# Designing a minibinder against FtsE

The target is FtsE, a bacterial ATP-binding protein involved in cell division. Its site spans loops, helices and strands, and mixes nonpolar and charged side chains.

Target sequence: MLALENIKKSYKGQEVLINASISIAEKEMVSIMGRSGAGKSTLLNIMAGLIKPDSGRALFNGNDLTAIDEESLAAFRLKHIGIVFQDFKLIPSLSLSDNILLGIYPRKDIKDSDKTSRVNELAERVGLKHKLKEKVDNLSGGEKQRVAIARSLVNRPVIVLADEPTGNLDSATSDSIMALFRELHQTMLTSFIIVTHDKDIAQKTDKTYVLQKGEIRS

Starting binder, 89 residues: MSREERELRVFSILWEYAMAFFYQSDEPPEAKDGIEGPIARLKAADPALARRLQAAYEEALKLLLRGDLERAEEIVERANRELEEGIRR

Backbone model:
Amino acid sequence: MLALENIKKSYKGQEVLINASISIAEKEMVSIMGRSGAGKSTLLNIMAGLIKPDSGRALFNGNDLTAIDEESLAAFRLKHIGIVFQDFKLIPSLSLSDNILLGIYPRKDIKDSDKTSRVNELAERVGLKHKLKEKVDNLSGGEKQRVAIARSLVNRPVIVLADEPTGNLDSATSDSIMALFRELHQTMLTSFIIVTHDKDIAQKTDKTYVLQKGEIRS
Amino acid sequence: MSREERELRVFSILWEYAMAFFYQSDEPPEAKDGIEGPIARLKAADPALARRLQAAYEEALKLLLRGDLERAEEIVERANRELEEGIRR
């Protein structure tokens, strides 16, 4: 489904990824471990088509994402990729429901009423339907991450990429978020790729890869 | 350009730019390509302008979601000009 082949990425002589290869199949829930600064976010951004590698290929169902223009990459991200960030990346002046809507808004093949129904469904799945009109500034960190997870899934992507999704949360809230990921993975047919430095979080996934010294090992 | 096409274009710009202003990473600053790199440098060099532009893009996105495409377009056009000027400085 998604593959990185021999990815290299450097910045002003600083090698971040040297020779990174990984393949993610459908319906996997995996983690990529690495210490801070190991290149986890760079790797994730290349997977999402947000940045281009210096060399190597990023393939989606055999199609080379590094060979298409930015408009096509943006369409790819909107259709296939959901992203969950450590710092949530919610828009503070928007309500909970409007933040979730951002994940499906550009789908013109879907009626507005159906988009609203999906937003409400995802808010319910993450336990926040009673707060649909709340501004996200009023939410706890755990609630913010639940909104971000709902946003990542509202367009029913094939892959969700989660960048340190529990890194700003306490231990009990982190366990709750990981349980939510597991539940959604079991019911939504979506692959989850979780980058983390936390061994306890990685152990909650089905398979762990290690990013170290610019390379990936299983 | 149809109204639908204008909406999608404005949304794509707003989404990319709003996400770039909110994007944080433990990677080196040089790891940020496209518009994210210039915006990260702007945040460091002129944080007051960066905050004002962020607020402008957020307001435009709110207007777009409420169906006010014309005001959203106006704000985006103005904010993009200011962003380009800020990046060049």

All structures and outcomes here are computed, and none is measured in an experiment. Each variant is compared with the running best, initially the starting binder.

## Round 1: A31→V

Binder loop residue A31 touches target Y11 and hydrogen-bonds to it through the backbone. What does A31→V do to predicted binding?

Result: Very little. V31 has no stable contact, which suggests that alanine's contribution is small.

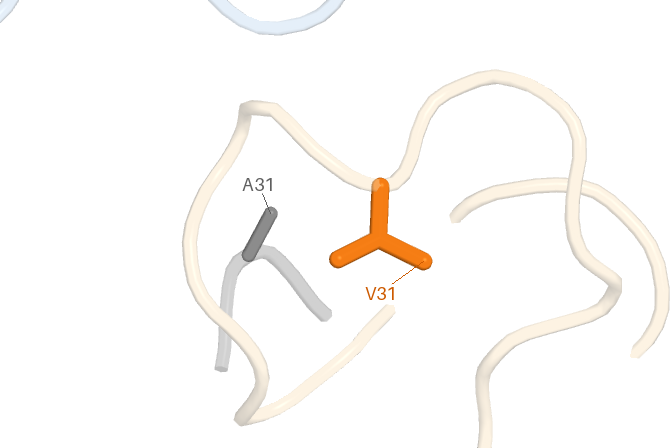
A31→V, old binder overlaid on the new pose, with the old side chain gray and the new orange; target residues, elsewhere blue, are too distant to draw. Here and below, any dashes link polar atoms that lie close in one sampled model; the text counts only contacts that most of the models share.

## Round 2: F11→L

F11, in the binder's first helix, rests against target L102, Y105 and P106. Is predicted binding preserved with F11→L?

Result: No, it is reduced. L11 reaches only P106, so the larger ring probably serves to span this patch.

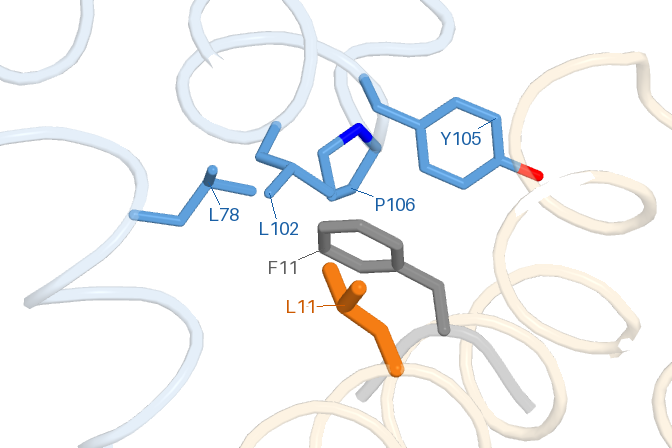
F11→L with target L78, L102, Y105 and P106.

## Round 3: E27→R

Binder loop residue E27 touches target G39 and hydrogen-bonds to S41 and T42. Is E27→R a gain, a loss or neutral for predicted binding?

Result: Neutral. The pose shifts and R27 finds no lasting partner, so the glutamate's hydrogen bonds appear dispensable.

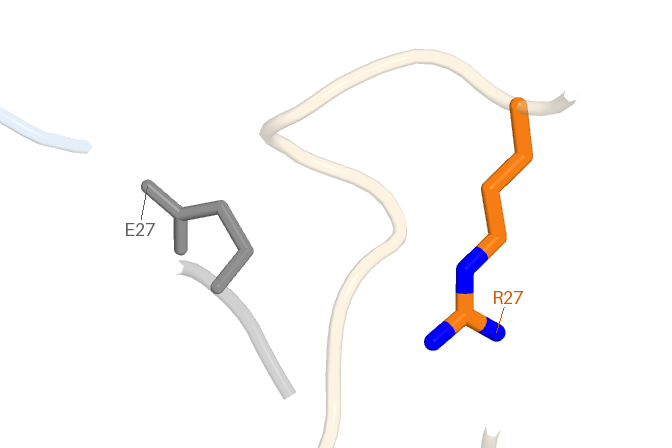
E27→R, old binder overlaid on the new pose, with no target residue near enough to draw.

## Round 4: F11→K and E58→S

Binder F11 covers target L102, Y105 and P106, while E58, in the binder's third helix, touches target I91. Is this pair an upgrade?

Result: No, it is a predicted downgrade. In a shifted pose, K11 hydrogen-bonds to the target's L102 backbone, and S58 to target S93. Lost ring packing would fit round 2, though either mutation could contribute.

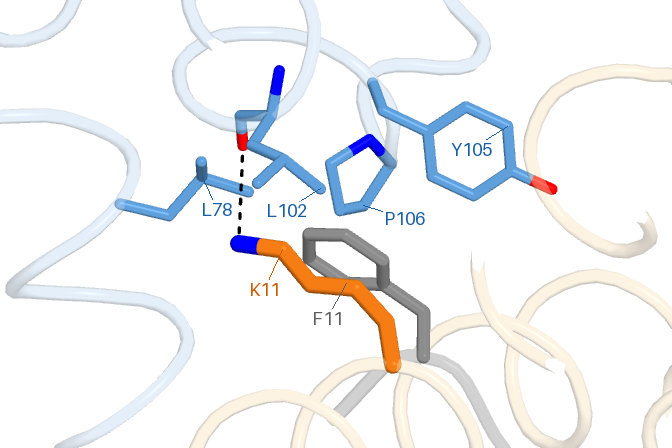
F11→K with target L78, L102, Y105 and P106.

## Round 5: E30→L and E58→K

Binder loop residue E30 lies against target K12, and binder E58 against target I91. Would these mutations be worth keeping?

Result: No, predicted binding declines. L30 meets target Y11, K58 only grazes target I91 and P92, and binder E27 loses contacts. The two mutations' effects cannot be separated.

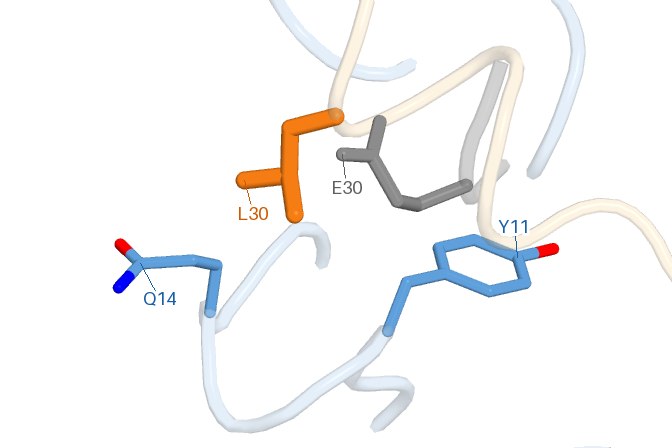
E30→L, old binder overlaid on the new pose, with target Y11 and Q14.

## Round 6: L65→K

L65, in the binder's third helix, nestles among target L94, D98, L102 and Y105. Is the L65→K variant expected to bind less or more tightly?

Result: Far less tightly. Its placement is too uncertain to read contacts from, but putting a charge in this largely nonpolar pocket is plausibly costly.

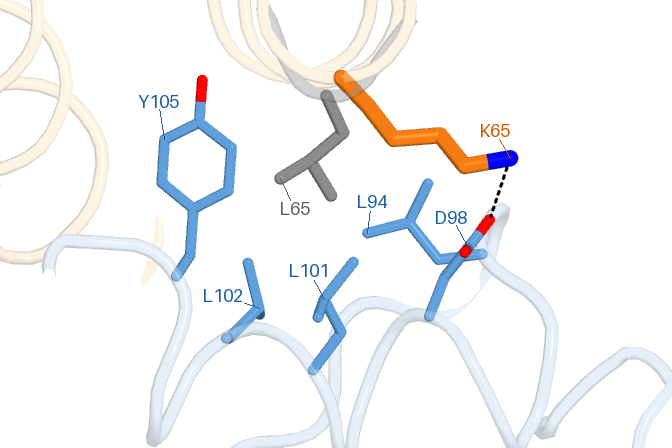
L65→K with target L94, D98, L101, L102 and Y105.

## Round 7: A18→Q and L65→Y

A18, in the binder's first helix, just brushes target I91, and binder L65 fills the pocket beside target L94 and L102. What does this pair do to predicted binding?

Result: It weakens it. Q18 lies against I91. Y65 touches target D98, L101 and Y105 and hydrogen-bonds to the D98 backbone, but leaves L94 and L102. Tyrosine may fit poorly, although it is not tested alone.

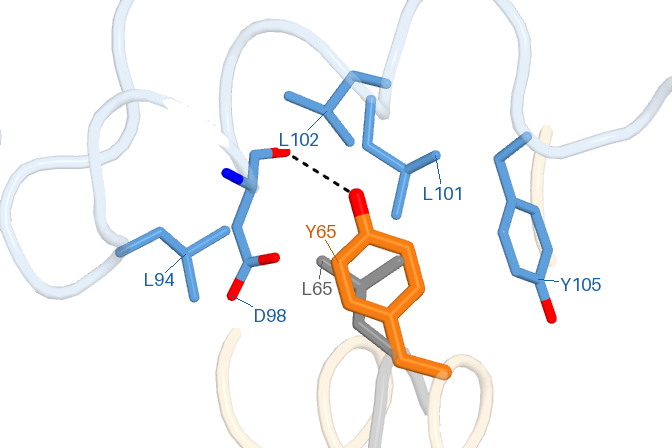
L65→Y with target L94, D98, L101, L102 and Y105.

## Round 8: D26→E

Binder loop residue D26 hydrogen-bonds to the target's G37 backbone and forms a salt bridge with target K40. Does predicted binding survive D26→E?

Result: Yes, essentially unchanged. E26 trades the salt bridge for hydrogen bonds to the target backbone at K40 and S41, perhaps an even exchange.

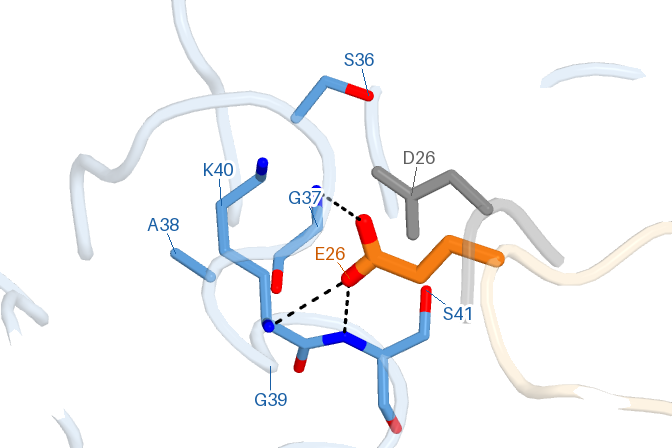
D26→E with target S36 through S41.

## Round 9: A18→L and A31→F

Binder A18 scarcely reaches target I91, while binder A31 touches and hydrogen-bonds to target Y11. Is this pair a gain, a loss or neutral?

Result: A large predicted gain, and both mutations enter the running best. L18 presses against I91 and F31 against Y11. The pose shifts, and binder Y23 gains a hydrogen bond to the target's L90 backbone. Burying more nonpolar surface probably helps, but neither mutation can take sole credit.

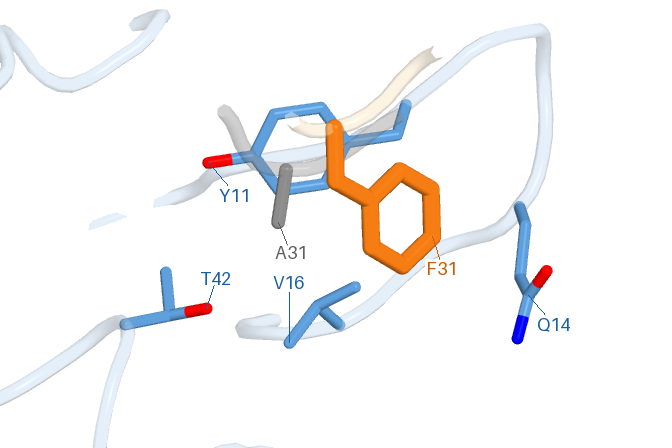
A31→F with target Y11, Q14, V16 and T42.

## Round 10: E58→M

Binder E58 now hydrogen-bonds to target S93. Is E58→M an upgrade over the running best?

Result: No, it is a predicted downgrade. M58 touches target I91, which apparently does not make up for losing the carboxylate and its hydrogen bond.

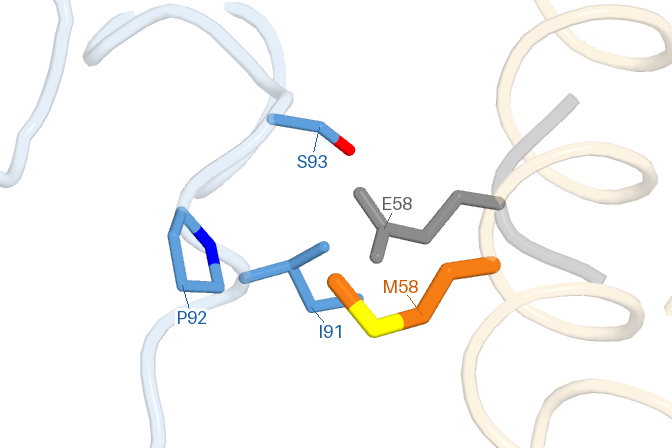
E58→M with target I91, P92 and S93.

## Round 11: Y23→D

Binder loop residue Y23 lies along target D87, K89 and L90, hydrogen-bonding to the L90 backbone. Would Y23→D be worth adopting?

Result: Yes, predicted binding improves, and it joins the running best. D23 forms a salt bridge with K89. Binder Q24 gains a backbone hydrogen bond to D87, and binder D33 engages target Y11 and I51. Together these seem to outweigh repulsion between D23 and D87.

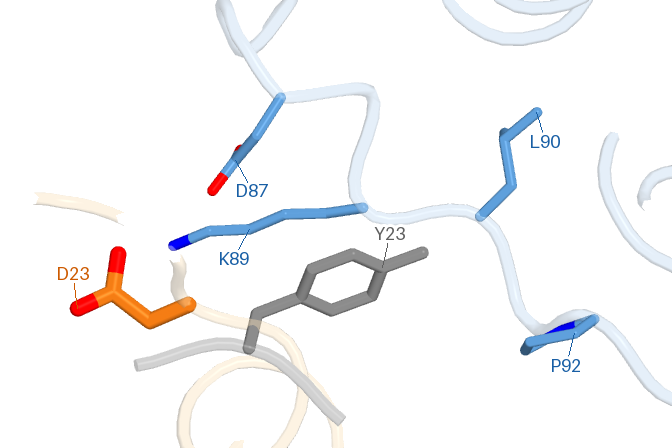
Y23→D with target D87, K89, L90 and P92.

## Round 12: Q24→E

Binder loop residue Q24 touches target D87 and hydrogen-bonds to it through the backbone. Is the Q24→E variant predicted to bind less or more tightly?

Result: About equally. E24 keeps both contacts despite the like charges, probably because a backbone bond depends little on the side chain.

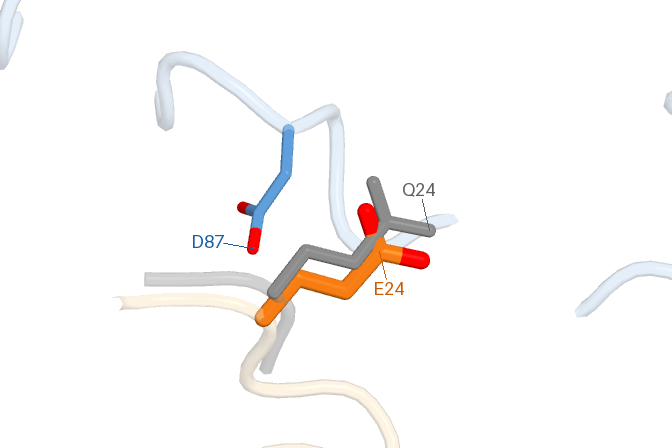
Q24→E with target D87.

## Round 13: D23→N and L65→G

Binder D23 pairs with target K89, and binder L65 sits among target L94, D98, L102 and Y105. What consequence do these mutations have?

Result: Predicted binding becomes far weaker. N23 replaces the salt bridge with a hydrogen bond, and G65 merely skims Y105. An emptied pocket and a lost charge pair may both contribute.

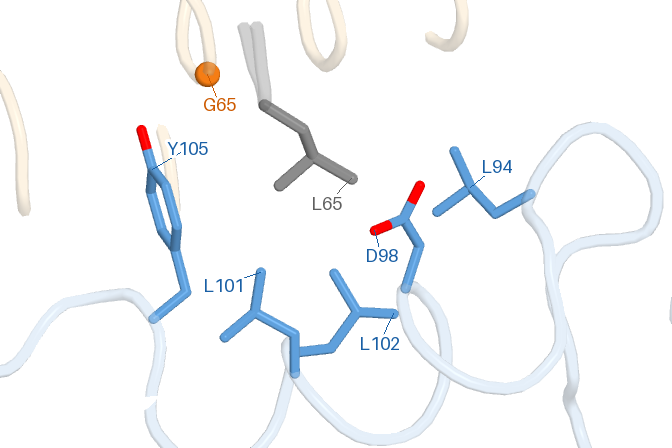
L65→G with target L94, D98, L101, L102 and Y105.

## Round 14: K62→M

K62, in the binder's third helix, leans on target L94. Is predicted binding preserved with K62→M?

Result: Yes, essentially, and the running best stands. M62 touches target S93 as well as L94. Either side chain seems to offer enough nonpolar surface.

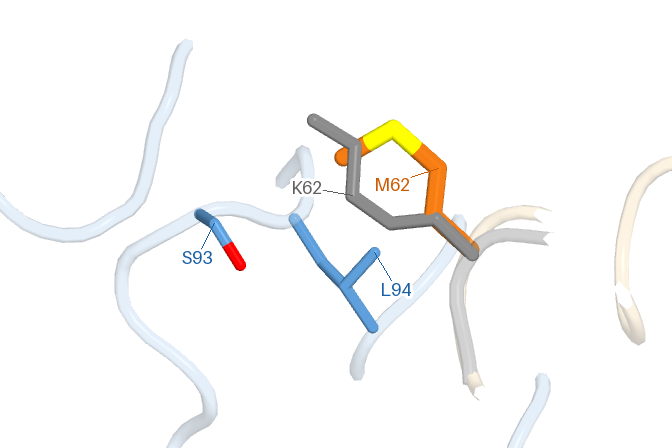
K62→M with target S93 and L94.

## Round 15: F22→L

F22, at the end of the binder's first helix, contacts target I91 and P92. Is F22→L a gain, a loss or neutral?

Result: A predicted gain, carried into the running best. L22 keeps both contacts and adds target K89, while binder E58 gains a hydrogen bond to the target's S93 backbone. The smaller side chain may let the binder settle closer to this loop.

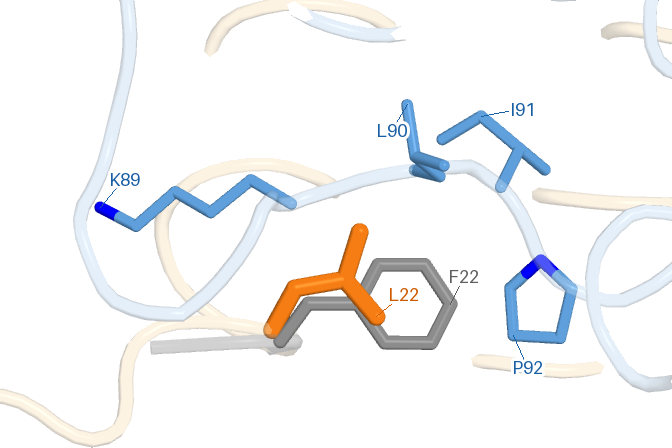
F22→L with target K89, L90, I91 and P92.

## Round 16: Q24→R

Binder Q24 still touches target D87 and bonds to it through the backbone. Is Q24→R an upgrade?

Result: No, it is a predicted sideways move. R24 keeps the same contacts and forms no salt bridge, again suggesting that side-chain charge matters little here.

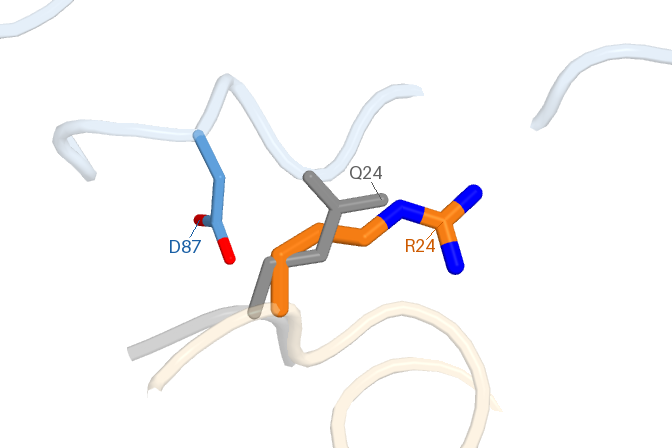
Q24→R with target D87.

## Round 17: F11→W and L22→W

Binder F11 spans target L102, Y105 and P106, and binder L22 meets target K89, I91 and P92. Would two tryptophans be worth keeping?

Result: No, predicted binding declines sharply. W11 loses L102, and W22 loses I91 while gaining a backbone hydrogen bond to K89. Binder D33 and E58 also give up hydrogen bonds. One or both rings may be too bulky.

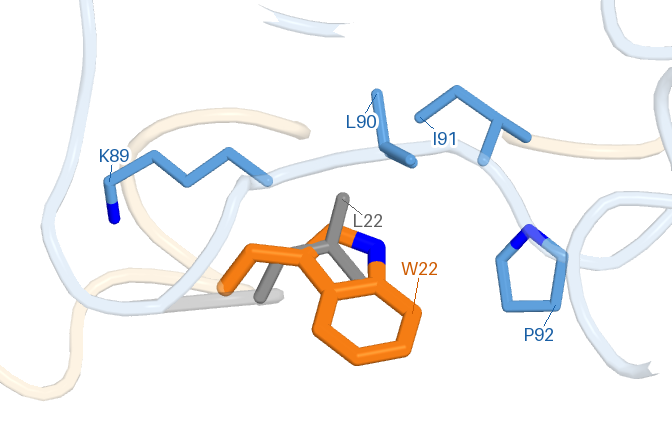
L22→W with target K89, L90, I91 and P92.

## The overall best

The round 15 design ranks highest, with predicted binding far better than the start. It carries A18→L, F22→L, Y23→D and A31→F.

Final sequence: MSREERELRVFSILWEYLMAFLDQSDEPPEFKDGIEGPIARLKAADPALARRLQAAYEEALKLLLRGDLERAEEIVERANRELEEGIRR

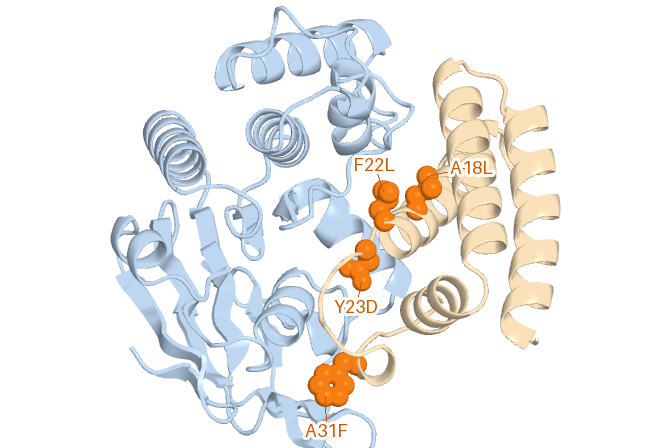
The final complex, target pale blue and binder pale orange, with side chains that differ from the start as orange spheres.

## What FtsE wants from a binder

The predictions favor nonpolar side chains of closely matched size. Binder F11 and L65 cover the patch around target L102 and Y105, and every variant that replaces either fares worse. Leucines at binder positions 18 and 22 meet target I91, while binder F31 lies against target Y11, Q14 and V16. The evidence supports L18 and F31 only as a pair.

Among polar contacts, the predictions favor aspartate at binder position 23, facing target K89, and glutamate at 58, hydrogen-bonding to target S93. Binder positions 24, 26, 27 and 62 tolerate the mutations tried, without clear benefit.

The predictions argue against shrinking binder F11, placing lysine at 65 or exchanging E58 for methionine. Glycine or tyrosine at 65 and tryptophan at 11 and 22 also look unfavorable, though each is seen only alongside another mutation.